User: The target is a thioredoxin-like fold domain-containing protein from Actinomycetota: MTSGSGDLGSAPLPPLCTDDHVRGPATGSAVIEYADFECPFCAALHLRLKDRPLHVAFRHFPVRSSHPRAWAAACAAEAAALQGKFWEMHDSLFGDQGRLEDPHLWARAAALGIDLERFDSDRRSDAVSERVRRDFQAGVRAGVVTTPTLFADAQMHAGRIDSATLDALALAERTAR

The starting design is a 63-residue minibinder: MTLEEFAKKVKADSLEELKKIDEFDDIKTFEKLKKRFLDKGFSYSDSHKSAIEIYIVLADKAN

Predicted starting complex, target first:
Amino acid sequence: MTSGSGDLGSAPLPPLCTDDHVRGPATGSAVIEYADFECPFCAALHLRLKDRPLHVAFRHFPVRSSHPRAWAAACAAEAAALQGKFWEMHDSLFGDQGRLEDPHLWARAAALGIDLERFDSDRRSDAVSERVRRDFQAGVRAGVVTTPTLFADAQMHAGRIDSATLDALALAERTAR
Amino acid sequence: MTLEEFAKKVKADSLEELKKIDEFDDIKTFEKLKKRFLDKGFSYSDSHKSAIEIYIVLADKAN
């Protein structure tokens, strides 16, 4: 019987999937982020990541017990993704975490120029909710307990993921390859 | 006082306070920052955004 997950020395890295939302310079190794659109520390990480040459895969980890709008925001991002606007909605949601109610989600979709009737239908669909649930369940199995959590260089980084940590990750990837 | 002017004051004051603490608590720091903006009368959205921006600076200094 293999040991369970959660041991840093033996915990497996979550694998990249072909349908992961990825952005950043192609020259960096992918860093896998589990995050919650209502978590203020995820918004802090978002701001720190913007200016760094890191290749980031984003995965949903909505903490529904603490963040009543996190699930709906994740579904809005996935609905936008179905119209090619994942990262734009992602940035919009983190840019104003004080406005995550349904009228605010509609206004963001309108500003992005996506089809609103389709957006409204998709964000309530089983397909979108299953994608969000898939990410959440994968995060739990990978040992995610708080947001944000980053997986990089065979390590899990959780809690305070500050600028020095991100600078070290960016440098390590450049020097390793 | 504008949001920008108040944010500069809160940041400066918070950096001085940081010198006096033994342990940096991310949640308490963020909530305290947000409360300062709310108590001054700024909107929830402006208070939340400003608190995030200042928290980043404090957290980086606290490492």

Where do they meet?

Expert: The target offers a largely nonpolar helical patch of Pro40, Phe41, Ala43, Ala44 and Leu47. Polar residues flank it, with Asp96 and Gln97 on one side and Arg48, Arg160, Asp162 and Ser163 on the other. The binder covers it mainly with its second and third helices. All structures and effects here are computed, not measured experimentally.

User: What does changing the binder's histidine 48 to tyrosine do?

Expert: Predicted affinity falls. His48 hydrogen-bonds to the target's Gln97, and the longer tyrosine may not suit that spacing, though the mutant has no reliable pose to check.

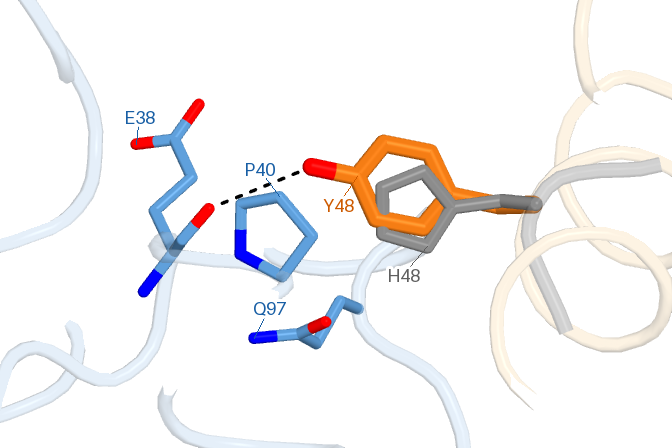
Histidine 48 to tyrosine near target Glu38, Pro40 and Gln97, with the old side chain gray, the new orange and the target blue. The close-ups each come from a single predicted structure, whose polar contacts are dashed; some don't hold up in repeat predictions, and the text doesn't count them.

User: And tyrosine 55 to leucine?

Expert: This is expected to be a weaker binder. Tyr55 rests on the target's Phe41 and Ala44. Leucine may cover them less well, but its placement is uncertain.

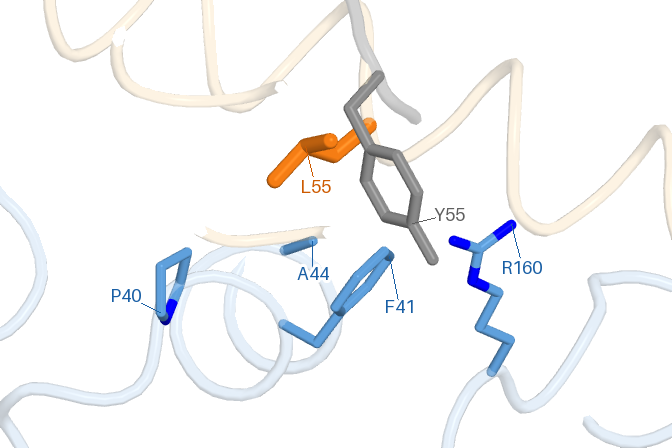
Tyrosine 55 to leucine, with target Phe41 and Ala44.

User: What about isoleucine 56 to tyrosine?

Expert: It is predicted to diminish binding. Ile56 nestles against the target's Ala44, Leu47 and Arg48. No dependable complex emerges, perhaps because the ring needs too much room.

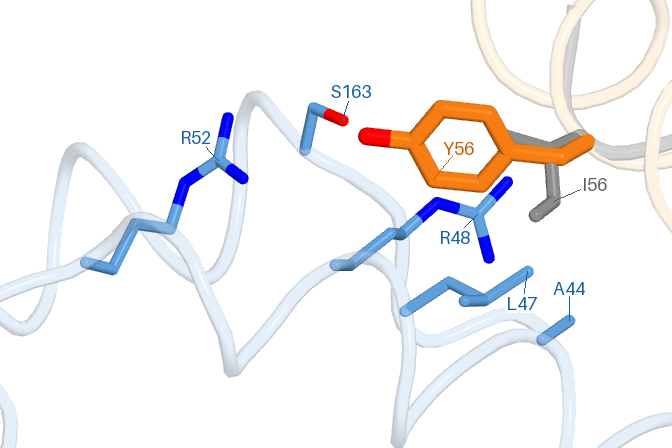
Isoleucine 56 to tyrosine, overlaid on the parent pose by target Ala44, Leu47 and Arg48.

User: Serine 45 to tyrosine, tyrosine 55 to glutamate and aspartate 60 to tryptophan together?

Expert: The combination is predicted to be harmful. Originally, Ser45 hydrogen-bonds to the target's Asp96, Tyr55 covers nonpolar surface, and Asp60 binds the target's Arg48 and Ser163. All three change character, and the mutant cannot be placed with confidence.

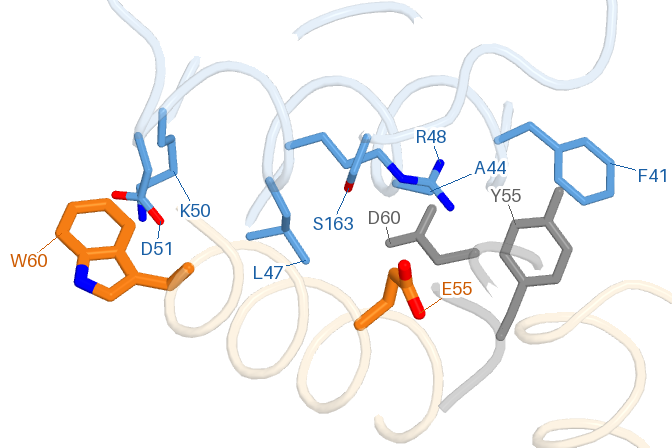
Aspartate 60 to tryptophan and tyrosine 55 to glutamate, overlaid on the parent pose near target Phe41, Arg48 and Ser163.

User: Aspartate 26 to tryptophan, serine 45 to tryptophan and histidine 48 to glutamine?

Expert: Predicted affinity drops. Tryptophan cannot reproduce Asp26's salt bridge to the target's Arg160, and the hydrogen bonds from Ser45 and His48 are also at risk. The pose is unresolved, and no single substitution can be blamed.

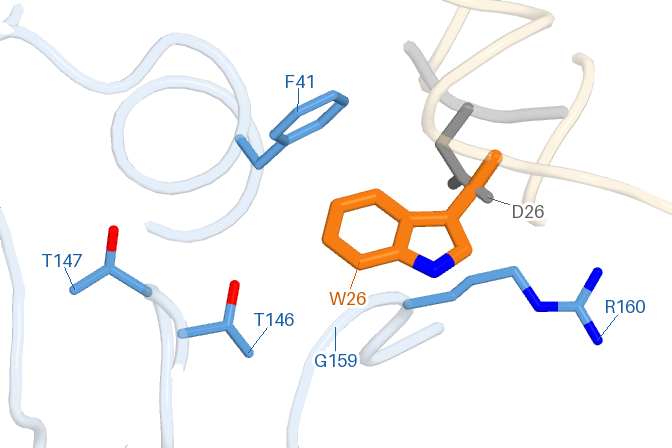
Aspartate 26 to tryptophan, beside target Phe41 and Arg160.

User: Phenylalanine 24 to methionine, aspartate 26 to serine and phenylalanine 30 to glutamate?

Expert: A weaker binder is expected. Phe24 and Asp26 engage the target's Arg160, while Phe30 covers its Pro40 and Phe41. Losing the salt bridge or putting charge on nonpolar surface could hurt, but the mutant's geometry is doubtful.

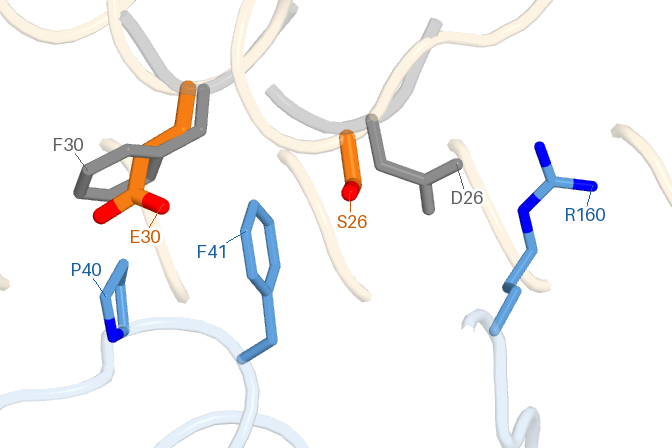
Phenylalanine 30 to glutamate and aspartate 26 to serine, overlaid on the parent pose by target Pro40, Phe41 and Arg160.

User: Lysine 49 to glutamine, isoleucine 56 to leucine and asparagine 63 to valine?

Expert: These are predicted to diminish binding. Lys49 lies against the target's Asp96, Ile56 sits on the nonpolar patch, and Asn63 only grazes the target's Asp162. Without a trustworthy pose, the cause stays open.

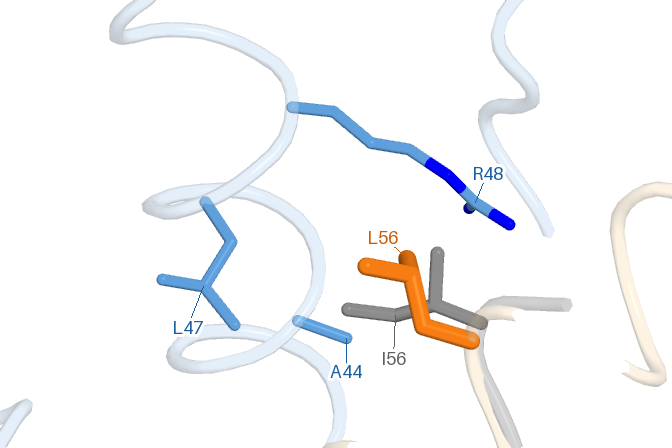
Isoleucine 56 to leucine, with target Ala44, Leu47 and Arg48.

User: Lysine 8 to glutamate, isoleucine 27 to glutamine and isoleucine 52 to threonine?

Expert: Predicted affinity falls. Lys8 has no regular target contact, but Ile27 touches the target's Phe41, and Ile52 its Ala43 and Ala44. Polar replacements may weaken that packing, although no clear docking emerges.

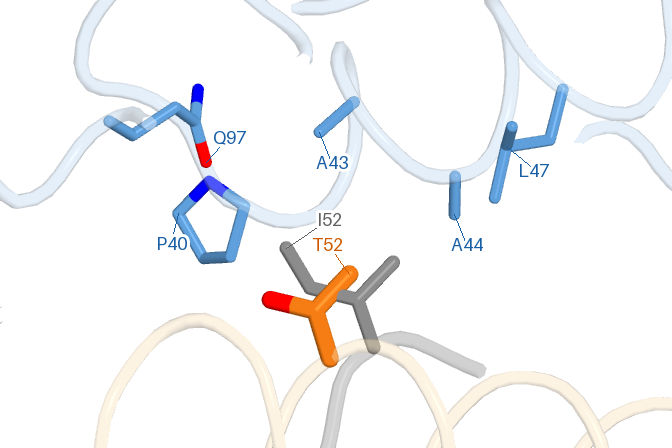
Isoleucine 52 to threonine, near target Ala43 and Ala44.

User: Lysine 49 to leucine alone?

Expert: It is predicted to be harmful. Leucine removes a positive charge beside the target's acidic Asp96, a plausible cost that the uncertain pose cannot confirm.

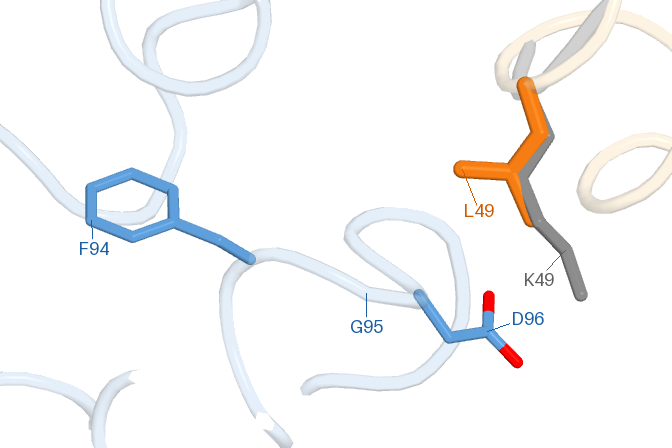
Lysine 49 to leucine, overlaid on the parent pose by target Gly95 and Asp96.

User: Isoleucine 56 to valine?

Expert: Predicted affinity rises sharply. Valine keeps the packing against the target's Ala44 and Arg48 and the backbone hydrogen bond to Arg48, while drawing back from its Leu47. Given the tyrosine result, a smaller side chain probably fits this tight spot better. This mutant becomes the parent sequence.

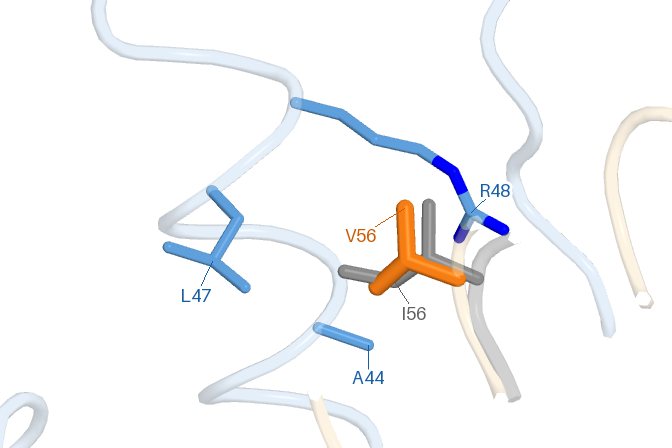
Isoleucine 56 to valine, with target Ala44, Leu47 and Arg48.

User: Isoleucine 52 to valine?

Expert: This is expected to be a much weaker binder. Val52 still meets the target's Ala43 and Ala44 and adds its Pro40, so the contacts do not explain the loss. Isoleucine's extra carbon may fill space above those small alanines.

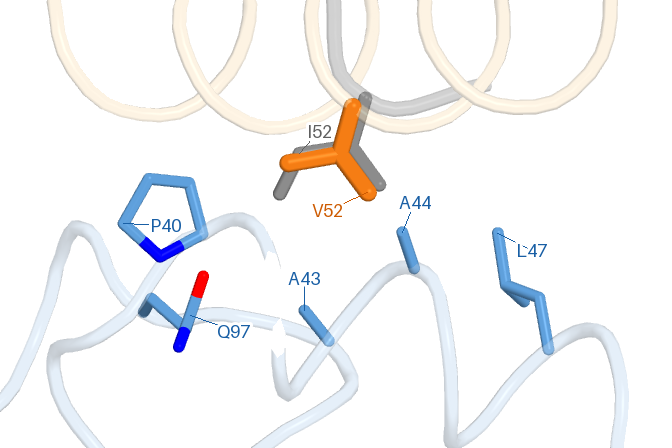
Isoleucine 52 to valine, with target Pro40, Ala43 and Ala44.

User: Phenylalanine 24 to histidine, lysine 49 to glutamine and alanine 59 to isoleucine?

Expert: The set is predicted to diminish binding. His24 still hydrogen-bonds to the target's Arg160. Where Lys49 brushed the target's Gly95 and Asp96, Gln49 hydrogen-bonds to that loop's backbone. Ile59 extends alanine's contact with Arg160 to the target's Arg48 and Asp162. Nonpolar bulk among these charges may offset the new bonds.

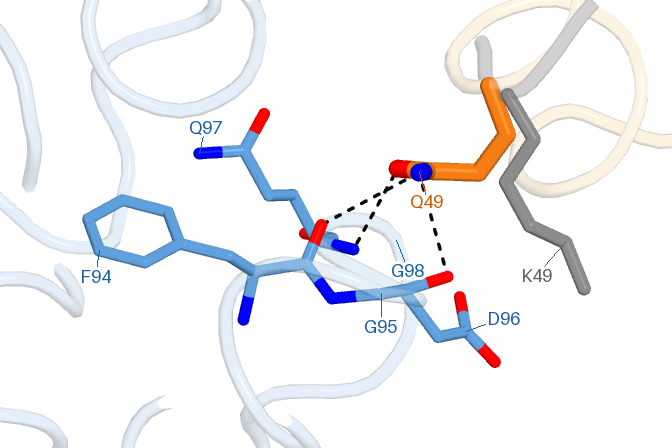
Lysine 49 to glutamine, beside target Phe94, Gly95 and Gln97.

User: Aspartate 60 to threonine?

Expert: Predicted affinity falls steeply. Asp60 forms a salt bridge with the target's Arg48 and hydrogen-bonds to its Ser163, both side chain and backbone. The mutant has no convincing pose, suggesting that this carboxylate is an anchor despite the target's like-charged Asp162 nearby.

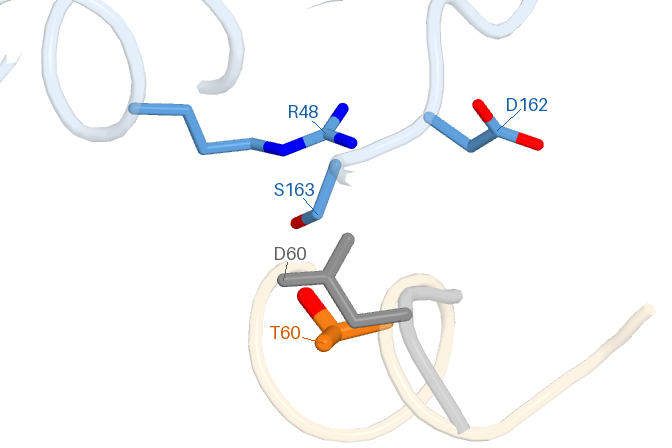
Aspartate 60 to threonine, with target Arg48, Asp162 and Ser163.

User: Glutamate 53 to glutamine?

Expert: It is predicted to boost binding greatly. Both residues only skim the target's Leu47, so contacts offer no explanation, though shedding a negative charge at the interface edge might help. Gln53 joins Val56 in the parent sequence.

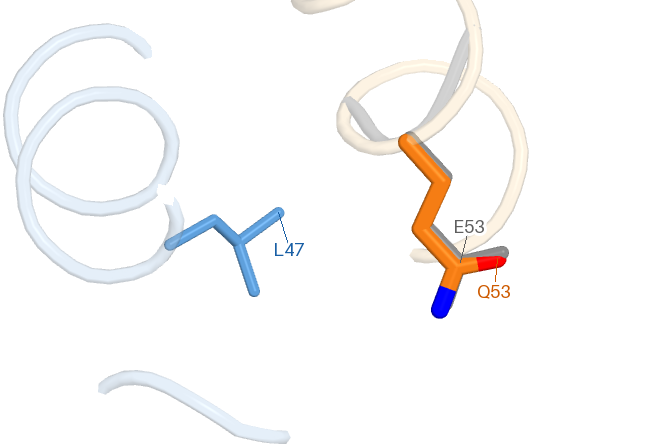
Glutamate 53 to glutamine, near target Leu47.

User: Tyrosine 44 to phenylalanine, glutamine 53 to asparagine and alanine 59 to valine?

Expert: A far weaker binder is expected. Phe44 keeps the contact with the target's Gly98, and Asn53 still skims its Leu47. Val59 adds the target's Asp162 to Arg160, while the binder's Ser45 loses touch with target Arg99. Nonpolar bulk at 59 is again a suspect, but is not isolated.

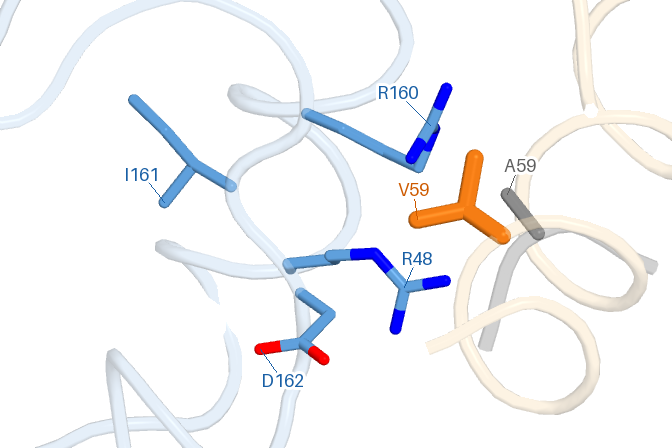
Alanine 59 to valine, with target Arg48, Arg160 and Asp162.

User: Isoleucine 27 to arginine, threonine 29 to asparagine and alanine 59 to serine?

Expert: Together they are predicted to be helpful. Arg27 still lies on the target's Phe41, and position 29 remains out of steady contact. Ser59 keeps the target's Arg160 and gains a hydrogen bond to its Arg48, although the binder's Ser45 leaves target Arg99. That bond may contribute, but credit belongs to the set, and all three enter the parent sequence.

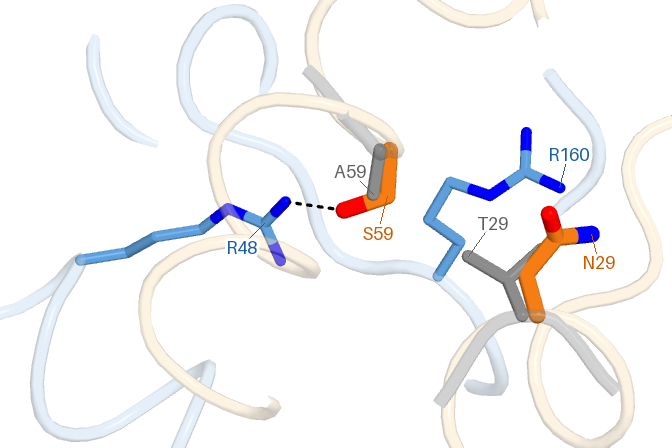
Alanine 59 to serine and threonine 29 to asparagine, with target Arg48 and Arg160.

User: Lysine 49 to arginine?

Expert: It is predicted to be harmless, with no clear gain. Simple packing against the target's Asp96 becomes a salt bridge, but the charge also approaches the target's Arg99, so the effects may cancel. The parent sequence keeps lysine.

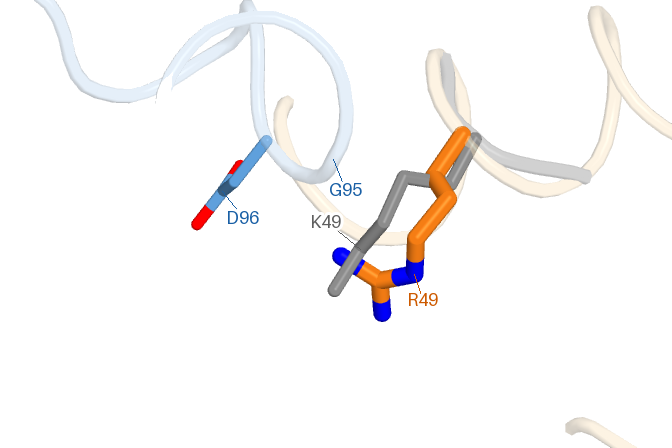
Lysine 49 to arginine, beside target Gly95 and Asp96.

User: Phenylalanine 24 to leucine, lysine 49 to glutamine and asparagine 63 to histidine?

Expert: Predicted affinity falls a long way. Leu24 loses the backbone hydrogen bond to the target's Arg160, and His63 makes only glancing contact. Gln49 again bonds to the target's loop backbone, but lacks lysine's charge beside Asp96. Either loss could matter.

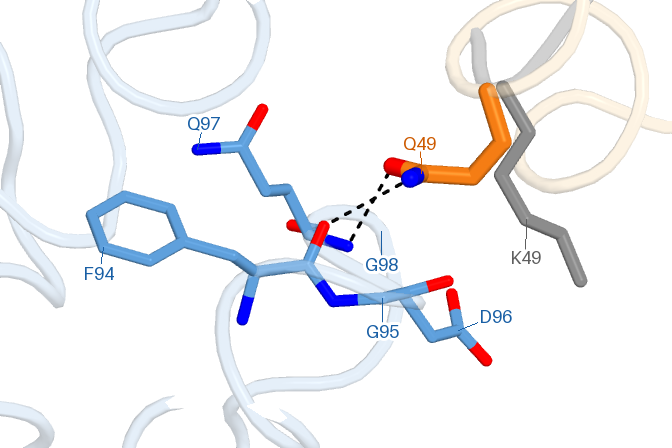
Lysine 49 to glutamine, with target Phe94, Gly95, Asp96 and Gln97.

User: Tyrosine 55 to leucine, on the current parent sequence?

Expert: It is predicted to diminish binding severely. Leu55 retains the target's Phe41 but loses its Ala44. The binder's Val56 also loses its hydrogen bond to target Arg48, and Ser59 its contact with target Arg160, suggesting that the ring helps seat this helix.

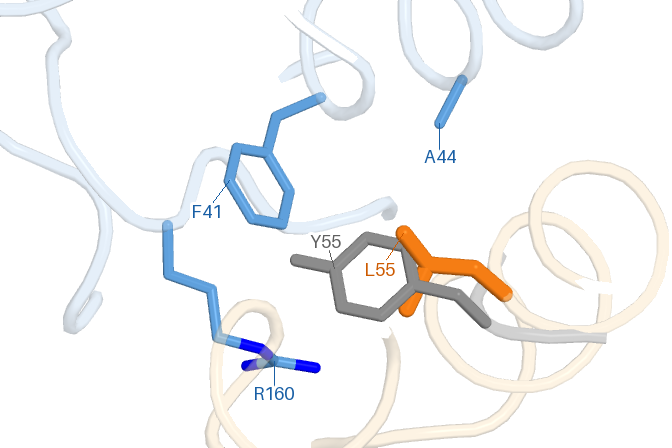
Tyrosine 55 to leucine, with target Phe41, Ala44 and Arg160.

User: Which design is best overall?

Expert: The one carrying Arg27, Asn29, Gln53, Val56 and Ser59. It has a confidently modelled interface and is expected to be a much stronger binder than the start: MTLEEFAKKVKADSLEELKKIDEFDDRKNFEKLKKRFLDKGFSYSDSHKSAIQIYVVLSDKAN

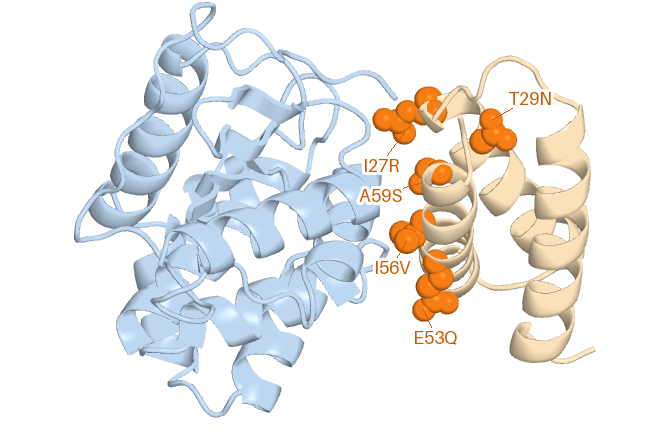
The final complex, with the target pale blue, the binder pale orange and the changed side chains as orange spheres.

User: What does this target want from a binder?

Expert: The predictions favor closely fitted packing on the target's nonpolar patch, with tyrosine at binder position 55, isoleucine at 52 and the smaller valine at 56. Around it, they favor aspartate at 60 for the target's Arg48 and Ser163, histidine at 48 for its Gln97, a positive residue at 49 near its Asp96, and neutral glutamine at 53.

Support is less direct, coming only from combined substitutions, for keeping the binder's Phe24, Asp26, Phe30 and Ser45, and for a small polar residue at 59. The predictions argue against shrinking 52 or 55, enlarging 56, removing the charge at 49 or 60, and assuming that extra contacts mean a better design.